Side-chain replacements in a nanobody directed at an Algoriphagus START domain-containing protein

The target is a START domain-containing protein from Algoriphagus, with the sequence: MTFFSWILVTQQKDCELRKSADGIEVYTCKMEDSKINSIQSTFTVSSSFTTLSEALFDLNNFHKWQYKIIKTEMLKRISKDEFIYRAELETPWPVSNRDLILHVKMSQTATPQEYHFSAIGKPDFIPPREGFVRVPVSEAHWYIKVLDKNNIHIRHSILIDPGGSIPSWLMNLSLAEGPYETFKNLRNYLGSER

The starting nanobody, numbered sequentially along its chain as the target is, has the sequence: QVQLVQSGGGLVQAGGSLRLSCAASVRVSSLVRVGWYRQAPGKQRELVADIRRFWLPSYADSGKGRFTISRDNAKNTVYLQMNRLKPEDTAVYYCHALLVGGGPTNAWGQGTQVTVSS

Computed backbone of the complex, before any changes:
Amino acid sequence: MTFFSWILVTQQKDCELRKSADGIEVYTCKMEDSKINSIQSTFTVSSSFTTLSEALFDLNNFHKWQYKIIKTEMLKRISKDEFIYRAELETPWPVSNRDLILHVKMSQTATPQEYHFSAIGKPDFIPPREGFVRVPVSEAHWYIKVLDKNNIHIRHSILIDPGGSIPSWLMNLSLAEGPYETFKNLRNYLGSER
Amino acid sequence: QVQLVQSGGGLVQAGGSLRLSCAASVRVSSLVRVGWYRQAPGKQRELVADIRRFWLPSYADSGKGRFTISRDNAKNTVYLQMNRLKPEDTAVYYCHALLVGGGPTNAWGQGTQVTVSS
Repeated sequence: MTFFSWILVTQQKDCELRKSADGIEVYTCKMEDSKINSIQSTFTVSSSFTTLSEALFDLNNFHKWQYKIIKTEMLKRISKDEFIYRAELETPWPVSNRDLILHVKMSQTATPQEYHFSAIGKPDFIPPREGFVRVPVSEAHWYIKVLDKNNIHIRHSILIDPGGSIPSWLMNLSLAEGPYETFKNLRNYLGSER
Repeated sequence: QVQLVQSGGGLVQAGGSLRLSCAASVRVSSLVRVGWYRQAPGKQRELVADIRRFWLPSYADSGKGRFTISRDNAKNTVYLQMNRLKPEDTAVYYCHALLVGGGPTNAWGQGTQVTVSS
């Protein structure tokens, strides 16, 4: 019999809590196959799935809740649950602003009331834009579990390399604030506009 | 286009162990979520364990502490190790996988029978 305990122990020791407020927890987790930590967040929202799904696909309003998003642009609609878009991210001077090209898709899992929303970087989909650093690596996953008519539990993970000369340790130190603010704003957005 | 081929399973006495395998036609590291499900005769299919990209594995209460899900990127295979098996674990076991973006997004394995005798 092979020892299975070493596999479980290796995975568990790689995460550190960075922020815990308002029922939103944000961790940074070391990845064995990456120099960049992943960021993992858990929280609950008061919303129907339909309302949440609409917010996740409403590009023109991402700036209202997604931290540091300035502007969005639809590039290709594949279906009602899948498209490719460009987002502009504000960064502090003198760091150049970033743009992201993201392929997003909503899918159901094989478990009832569970959904998966992915946002996967497609940096070569369009040429570079003047004035922006194209983000070379971005992969985000939303694991959505509908608890009842008005309560949804979300586990969110992202791995992102913002490009340019930003040291990885500095990036890792600053990344928890972005997710925390985004999810706090999402919770408020879902409660106010609908 | 994604195919999952299951192996393992069979008949084992209570207290024994089995390892189920789910070999993927794509790199296992690009699977967003792999779930092991089981269905006993006359019962609904239930989730047993899953592993999610960038997230620790999770387990249903029925197998917590006895079952372990893992990935082997070199073999493009996901495993379910089942220890201290009970007659209540008798079922057909299925793996299910979701892939990252674009194209066909999910697949089921063909199923494998696990029978635990008293």

All structures and binding effects described here are computed predictions rather than measurements.

(1) Under the Phe54Leu/Leu56Asn variant, in CDR2, interaction with the target is predicted to be favoured. The binder shifts, and Leu54 keeps the phenylalanine's contacts with the target's Met31, Glu139 and His141 while gaining Ile158 and a backbone hydrogen bond to Ser157. Asn56 gives up the leucine's packing against the target's Gln11 and Gln12. A smaller side chain at 54 may let the loop settle against the strands, although the two effects cannot be separated. This variant becomes the template, the best design so far.

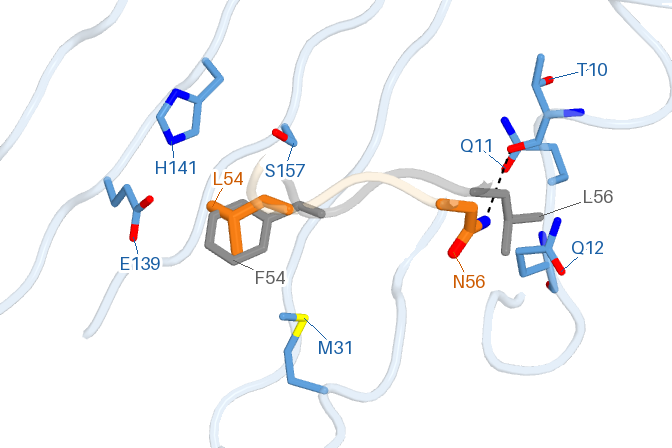
Phe54Leu/Leu56Asn near the target's Gln12, Met31, Glu139, His141 and Ser157, with old side chains in gray, new ones in orange and target residues in blue. Each close-up shows one of several predicted models, with close polar atoms joined by dashes; the discussion ignores those that don't recur across predictions.

(2) Arg52Gln/Pro57Asp, also in CDR2, leaves the binder's modelled hold on the target tighter. Arg52 forms a salt bridge with the target's Glu114 but lies near the like-charged Arg155; neutral Gln52 hydrogen-bonds to that arginine and still rests on Tyr143. As the binder moves, its Arg33 leaves the target's Thr109 and Thr111 for Tyr143 and the vicinity of Arg155. Relief of repulsion at 52 is a plausible cause, but position 57, without lasting contact in either form, could contribute through loop shape. Both replacements enter the template.

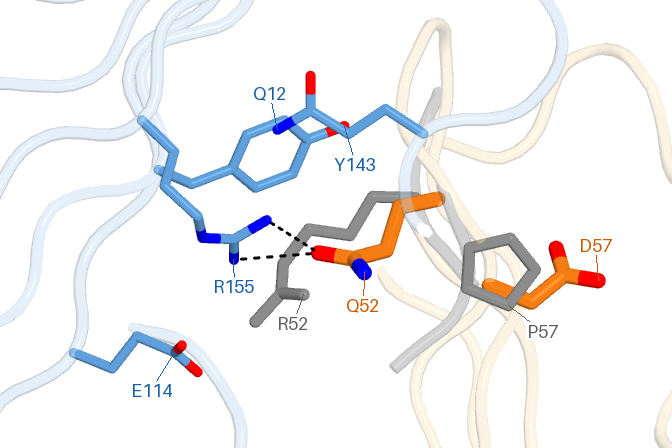
Arg52Gln/Pro57Asp with the target's Glu114, Tyr143 and Arg155.

(3) Should the binder carry Asn106Leu in CDR3, its affinity is expected to rise. The asparagine's hydrogen bond to the backbone of the target's Gln108 disappears, and leucine only grazes Gln108 and Ala110. Elsewhere, the binder's Arg53 gains packing against the target's Glu139. The local contacts do not explain the improvement. Leu106 is carried forward.

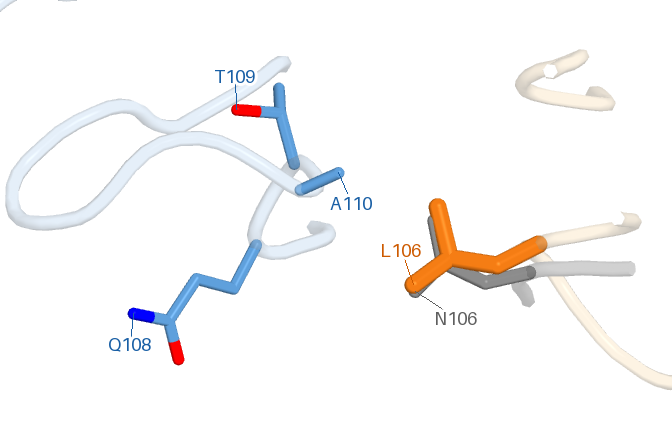
Asn106Leu beside the target's Gln108, Thr109 and Ala110.

(4) With Thr105Trp in CDR3, the computed interaction is disfavoured. The binder's threonine lies against Lys105 and Ser107 of a target strand, whereas tryptophan reaches only Ser107. The bulky indole probably fits this surface less well than a small side chain, and the template keeps Thr105.

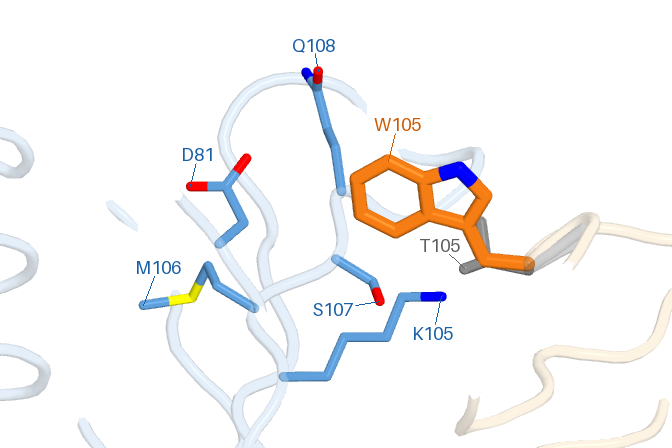
Thr105Trp with the target's Lys105, Met106 and Ser107.

(5) Leu98Pro/Leu106Ile, both in CDR3, leaves the predicted hold much looser than the template's. Leu98 rests on the target's His116, but neither new residue keeps a stable contact. The binder shifts, separating its Val32, Gln52 and Arg53 side chains from the target's His116, Tyr143 and His141, respectively. Proline may distort the base of the loop, though isoleucine could share responsibility. Neither is retained.

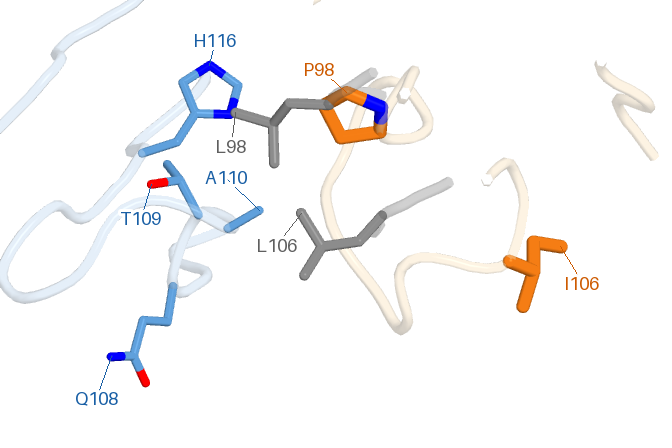
Leu98Pro/Leu106Ile with the target's Gln108, Ala110 and His116.

(6) If the binder carries Leu106His, its modelled affinity holds about steady. Histidine hydrogen-bonds to the target's Gln108 backbone and lies against Thr109 and Ala110, and the binder's Leu98 also reaches Thr109. The binder's Arg53 and Thr105, however, lose packing on the target's Glu139 and Ser107. These changes may cancel, and position 106 evidently need not be hydrophobic. The template is unchanged.

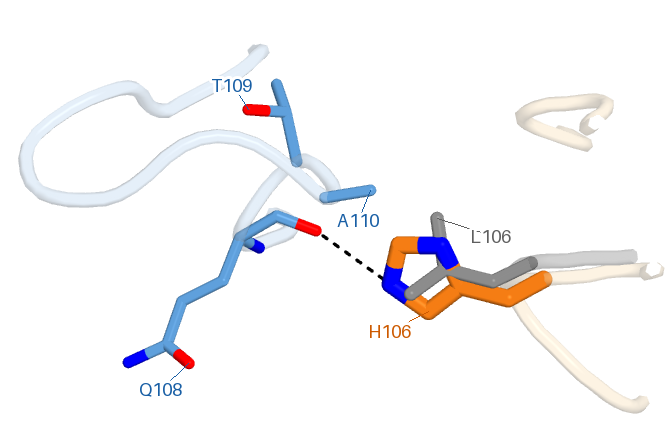
Leu106His against the target's Gln108, Thr109 and Ala110.

(7) Under Val32Arg/Asn56Lys, spanning CDR1 and CDR2, interaction is predicted to be strongly disfavoured. In the template, Val32 sits against the target's His116 and Asn56 skims Gln40. The variant has no reliably defined binding position, so new contacts cannot be assigned. A long, charged arginine may be hard to accommodate in the valine's place, but the lysine's part is unresolved. Both are discarded.

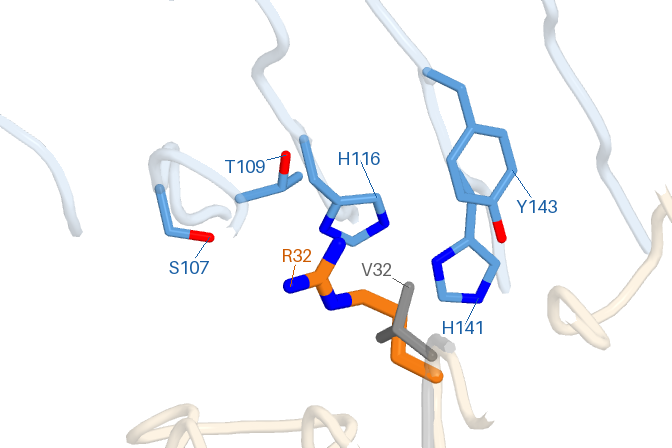
Val32Arg near the target's His116, His141 and Tyr143.

(8) Ser58Ile in CDR2 leaves the computed hold much as it was. Serine makes no lasting contact, and isoleucine merely brushes the target's Arg155. The position seems too peripheral for added hydrophobic surface to matter, and Ser58 stays.

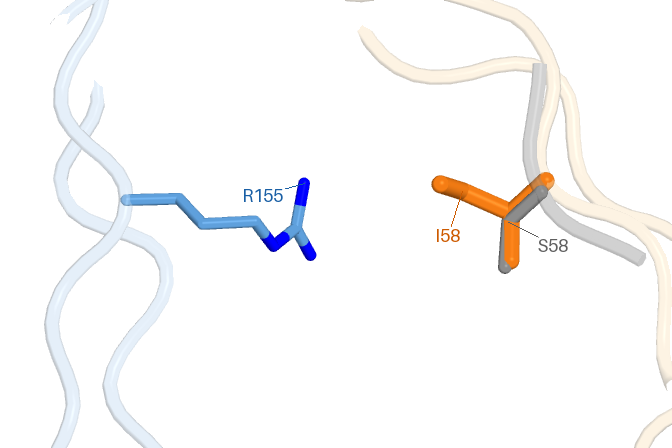
Ser58Ile beside the target's Arg155.

(9) Should CDR3 carry Leu106Pro, affinity is expected to fall sharply. Proline packs against the target's Ala110, but the binder's Gly103 loses its backbone hydrogen bond to the target's Lys105, its Thr105 leaves Ser107, and its Arg53 no longer packs against Glu139. Since histidine is tolerated despite those last two losses, the likelier cause is that proline's constrained backbone disturbs the loop. The template keeps Leu106.

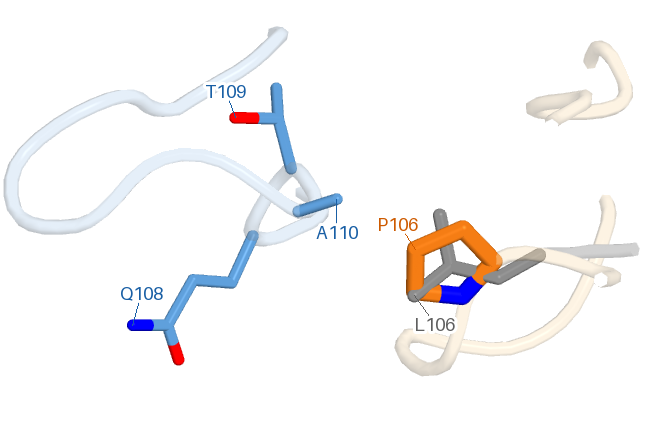
Leu106Pro with the target's Gln108, Thr109 and Ala110.

(10) In the Trp55Ser/Asn56Ser variant of CDR2, the modelled interaction is heavily disfavoured. Trp55 spreads across the target's Gln40, Thr42, Arg155, His156 and Ser157, whereas serine, in a shifted complex, only touches Tyr143 and hydrogen-bonds to Arg155. Position 56 skims the target's Gln40 in both forms. Loss of the broad aromatic surface is the probable cause, although this round alone cannot establish it. The pair is not adopted.

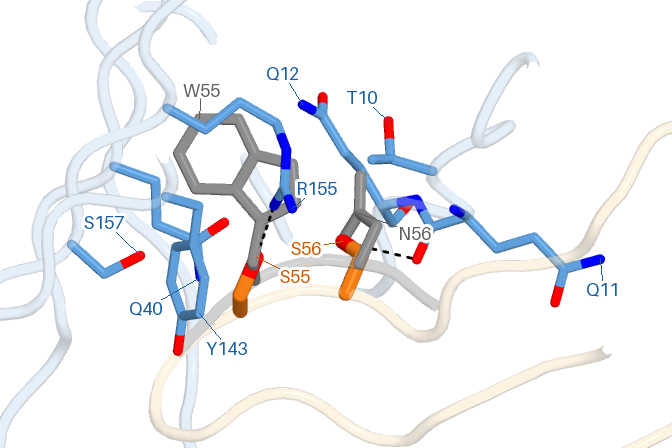
Trp55Ser/Asn56Ser with the target's Gln40, Tyr143, Arg155 and Ser157.

(11) Leu98Glu in CDR3 leaves the predicted hold essentially unchanged. Glutamate trades the leucine's contact with the target's His116 for packing on Thr109 and a hydrogen bond to Tyr143, while approaching the like-charged Glu114. The binder's Gln52 and Arg53 lose their Tyr143 contacts, and Arg53 also leaves His141. The new hydrogen bond may only offset these costs, and Leu98 remains.

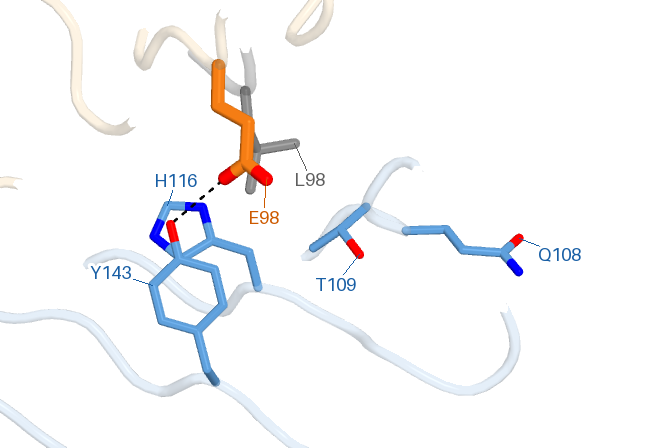
Leu98Glu among the target's Thr109, His116 and Tyr143.

(12) If the binder carries Thr105Asp in CDR3, its affinity is expected to stay about level. Where threonine simply packs, aspartate forms a salt bridge with the target's Lys105 and adds a hydrogen bond to Ser107. The binder's Trp55 and Leu106 also settle against the target's Tyr143 and Ala110. The cost of stripping water from charged groups may absorb the benefit. The template keeps threonine.

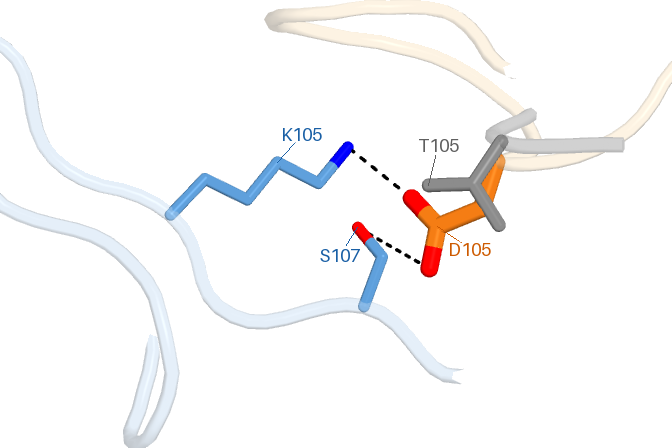
Thr105Asp facing the target's Lys105 and Ser107.

(13) Under Arg33His/Leu106Asn, in CDR1 and CDR3, the computed interaction is strongly disfavoured. Arg33 pairs with the target's Glu114 and lies on Tyr143, while the shorter, largely neutral histidine makes no stable contact. Asn106 only grazes the target's loop, and the binder's Leu54 and Thr105 lose contact with the target's Met31 and Ser107. Restoring asparagine undoes round 3 and probably explains part of the decline; the missing salt bridge plausibly adds to it. Neither replacement is kept.

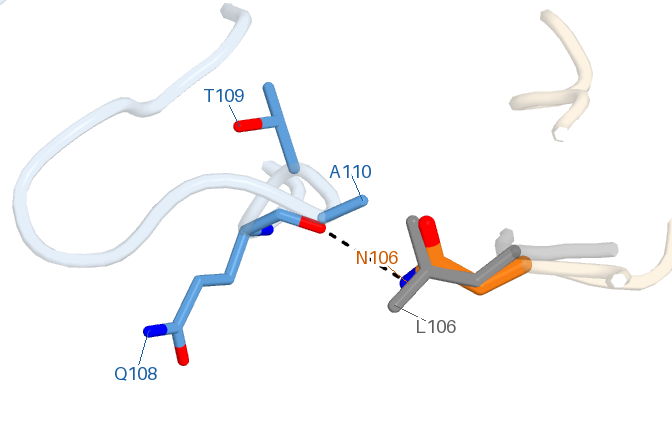
Leu106Asn next to the target's Gln108, Thr109 and Ala110.

(14) Arg53His in CDR2 leaves the modelled hold far looser. Histidine preserves packing on the target's His141 and the backbone hydrogen bond to Tyr143, but the salt bridge to Glu139 becomes a hydrogen bond. The binder shifts, its Trp55 meeting Tyr143 and its Leu54 withdrawing from Met31 and Ile158. Arginine's charge and reach appear to anchor the loop, and Arg53 stays.

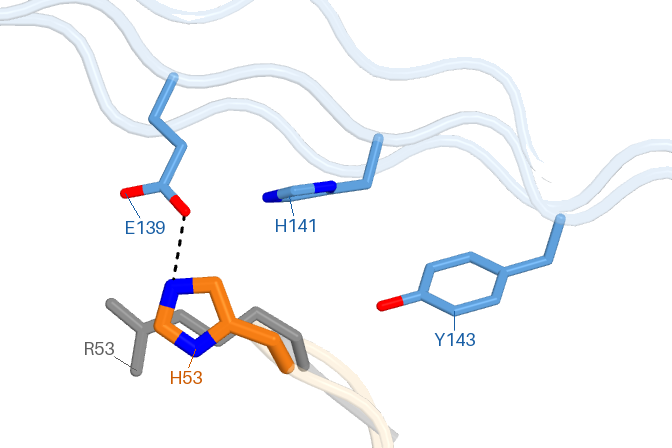
Arg53His with the target's Glu139, His141 and Tyr143.

(15) Should CDR2 carry Asn56Ser alone, predicted affinity holds roughly steady. A glancing contact with the target's Gln40 gives way to equally light ones with Thr10 and Gln11. This tolerance points to Trp55Ser as the main source of the loss in round 10. The template retains Asn56.

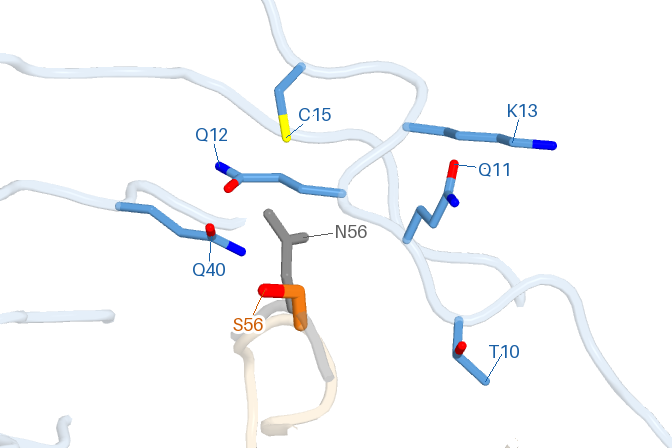
Asn56Ser near the target's Thr10, Gln11 and Gln40.

(16) With Trp55Phe/Thr105Val, in CDR2 and CDR3, the computed interaction is largely unaffected. Phenylalanine still covers the target's Arg155, His156 and Ser157, exchanging Gln40 and Thr42 for Tyr143, and both it and the binder's Asn56 form backbone-mediated hydrogen bonds with the target's Lys13. Valine touches only the target's Ser107. The binder's Arg53 loses its packing and backbone bond but keeps its salt bridge. A smaller aromatic ring seems adequate at 55, though the replacements could compensate for each other. The template stands.

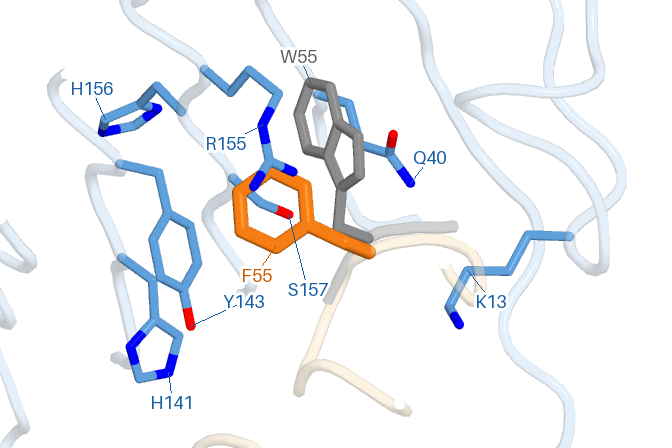
Trp55Phe with the target's Lys13, Tyr143, Arg155, His156 and Ser157.

The best design is the template from round 3, carrying Arg52Gln/Phe54Leu/Leu56Asn/Pro57Asp/Asn106Leu. Its interface is confidently modelled, and it is predicted to bind far better than the starting nanobody.

Its sequence is: QVQLVQSGGGLVQAGGSLRLSCAASVRVSSLVRVGWYRQAPGKQRELVADIQRLWNDSYADSGKGRFTISRDNAKNTVYLQMNRLKPEDTAVYYCHALLVGGGPTLAWGQGTQVTVSS

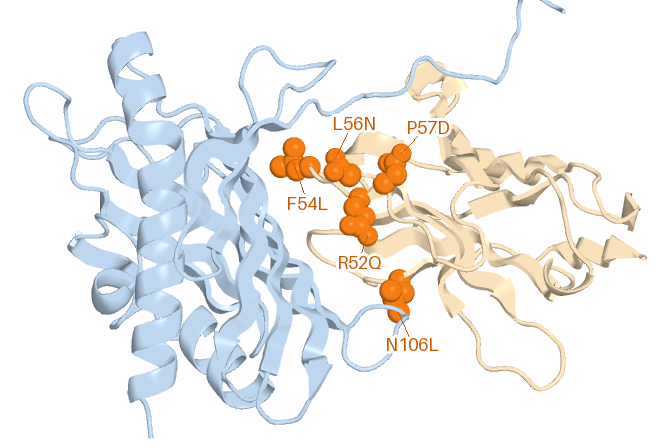
The whole final complex, with the target in pale blue, the binder in pale orange and side chains that differ from the start as orange spheres.

For this target, the predictions favour a binder anchored on the strands by CDR2. They support arginine at binder position 53 opposite the target's Glu139, and an aromatic ring at 55 across Arg155 to Ser157. Neutral glutamine at 52 beside the target's Arg155 and leucine at 54 against Met31 and His141 also appear suitable, although each arrives with a second replacement. In CDR1, evidence that is likewise from paired changes favours keeping Val32 on the target's His116 and Arg33 paired with Glu114.

In CDR3, the predictions favour a small side chain at 105, leucine or histidine at 106, and a backbone able to hydrogen-bond to the target's Lys105. The framework residues Tyr37 and Trp108 rest on the target's Ala110 but remain untested. Binder positions 56, 58 and 98 tolerate some variation, and extra polar bonds alone bring no predicted gain. The choices to avoid are histidine at 53, serine at 55, tryptophan at 105, proline or asparagine at 106 and, less certainly, arginine at 32, histidine at 33 and proline at 98.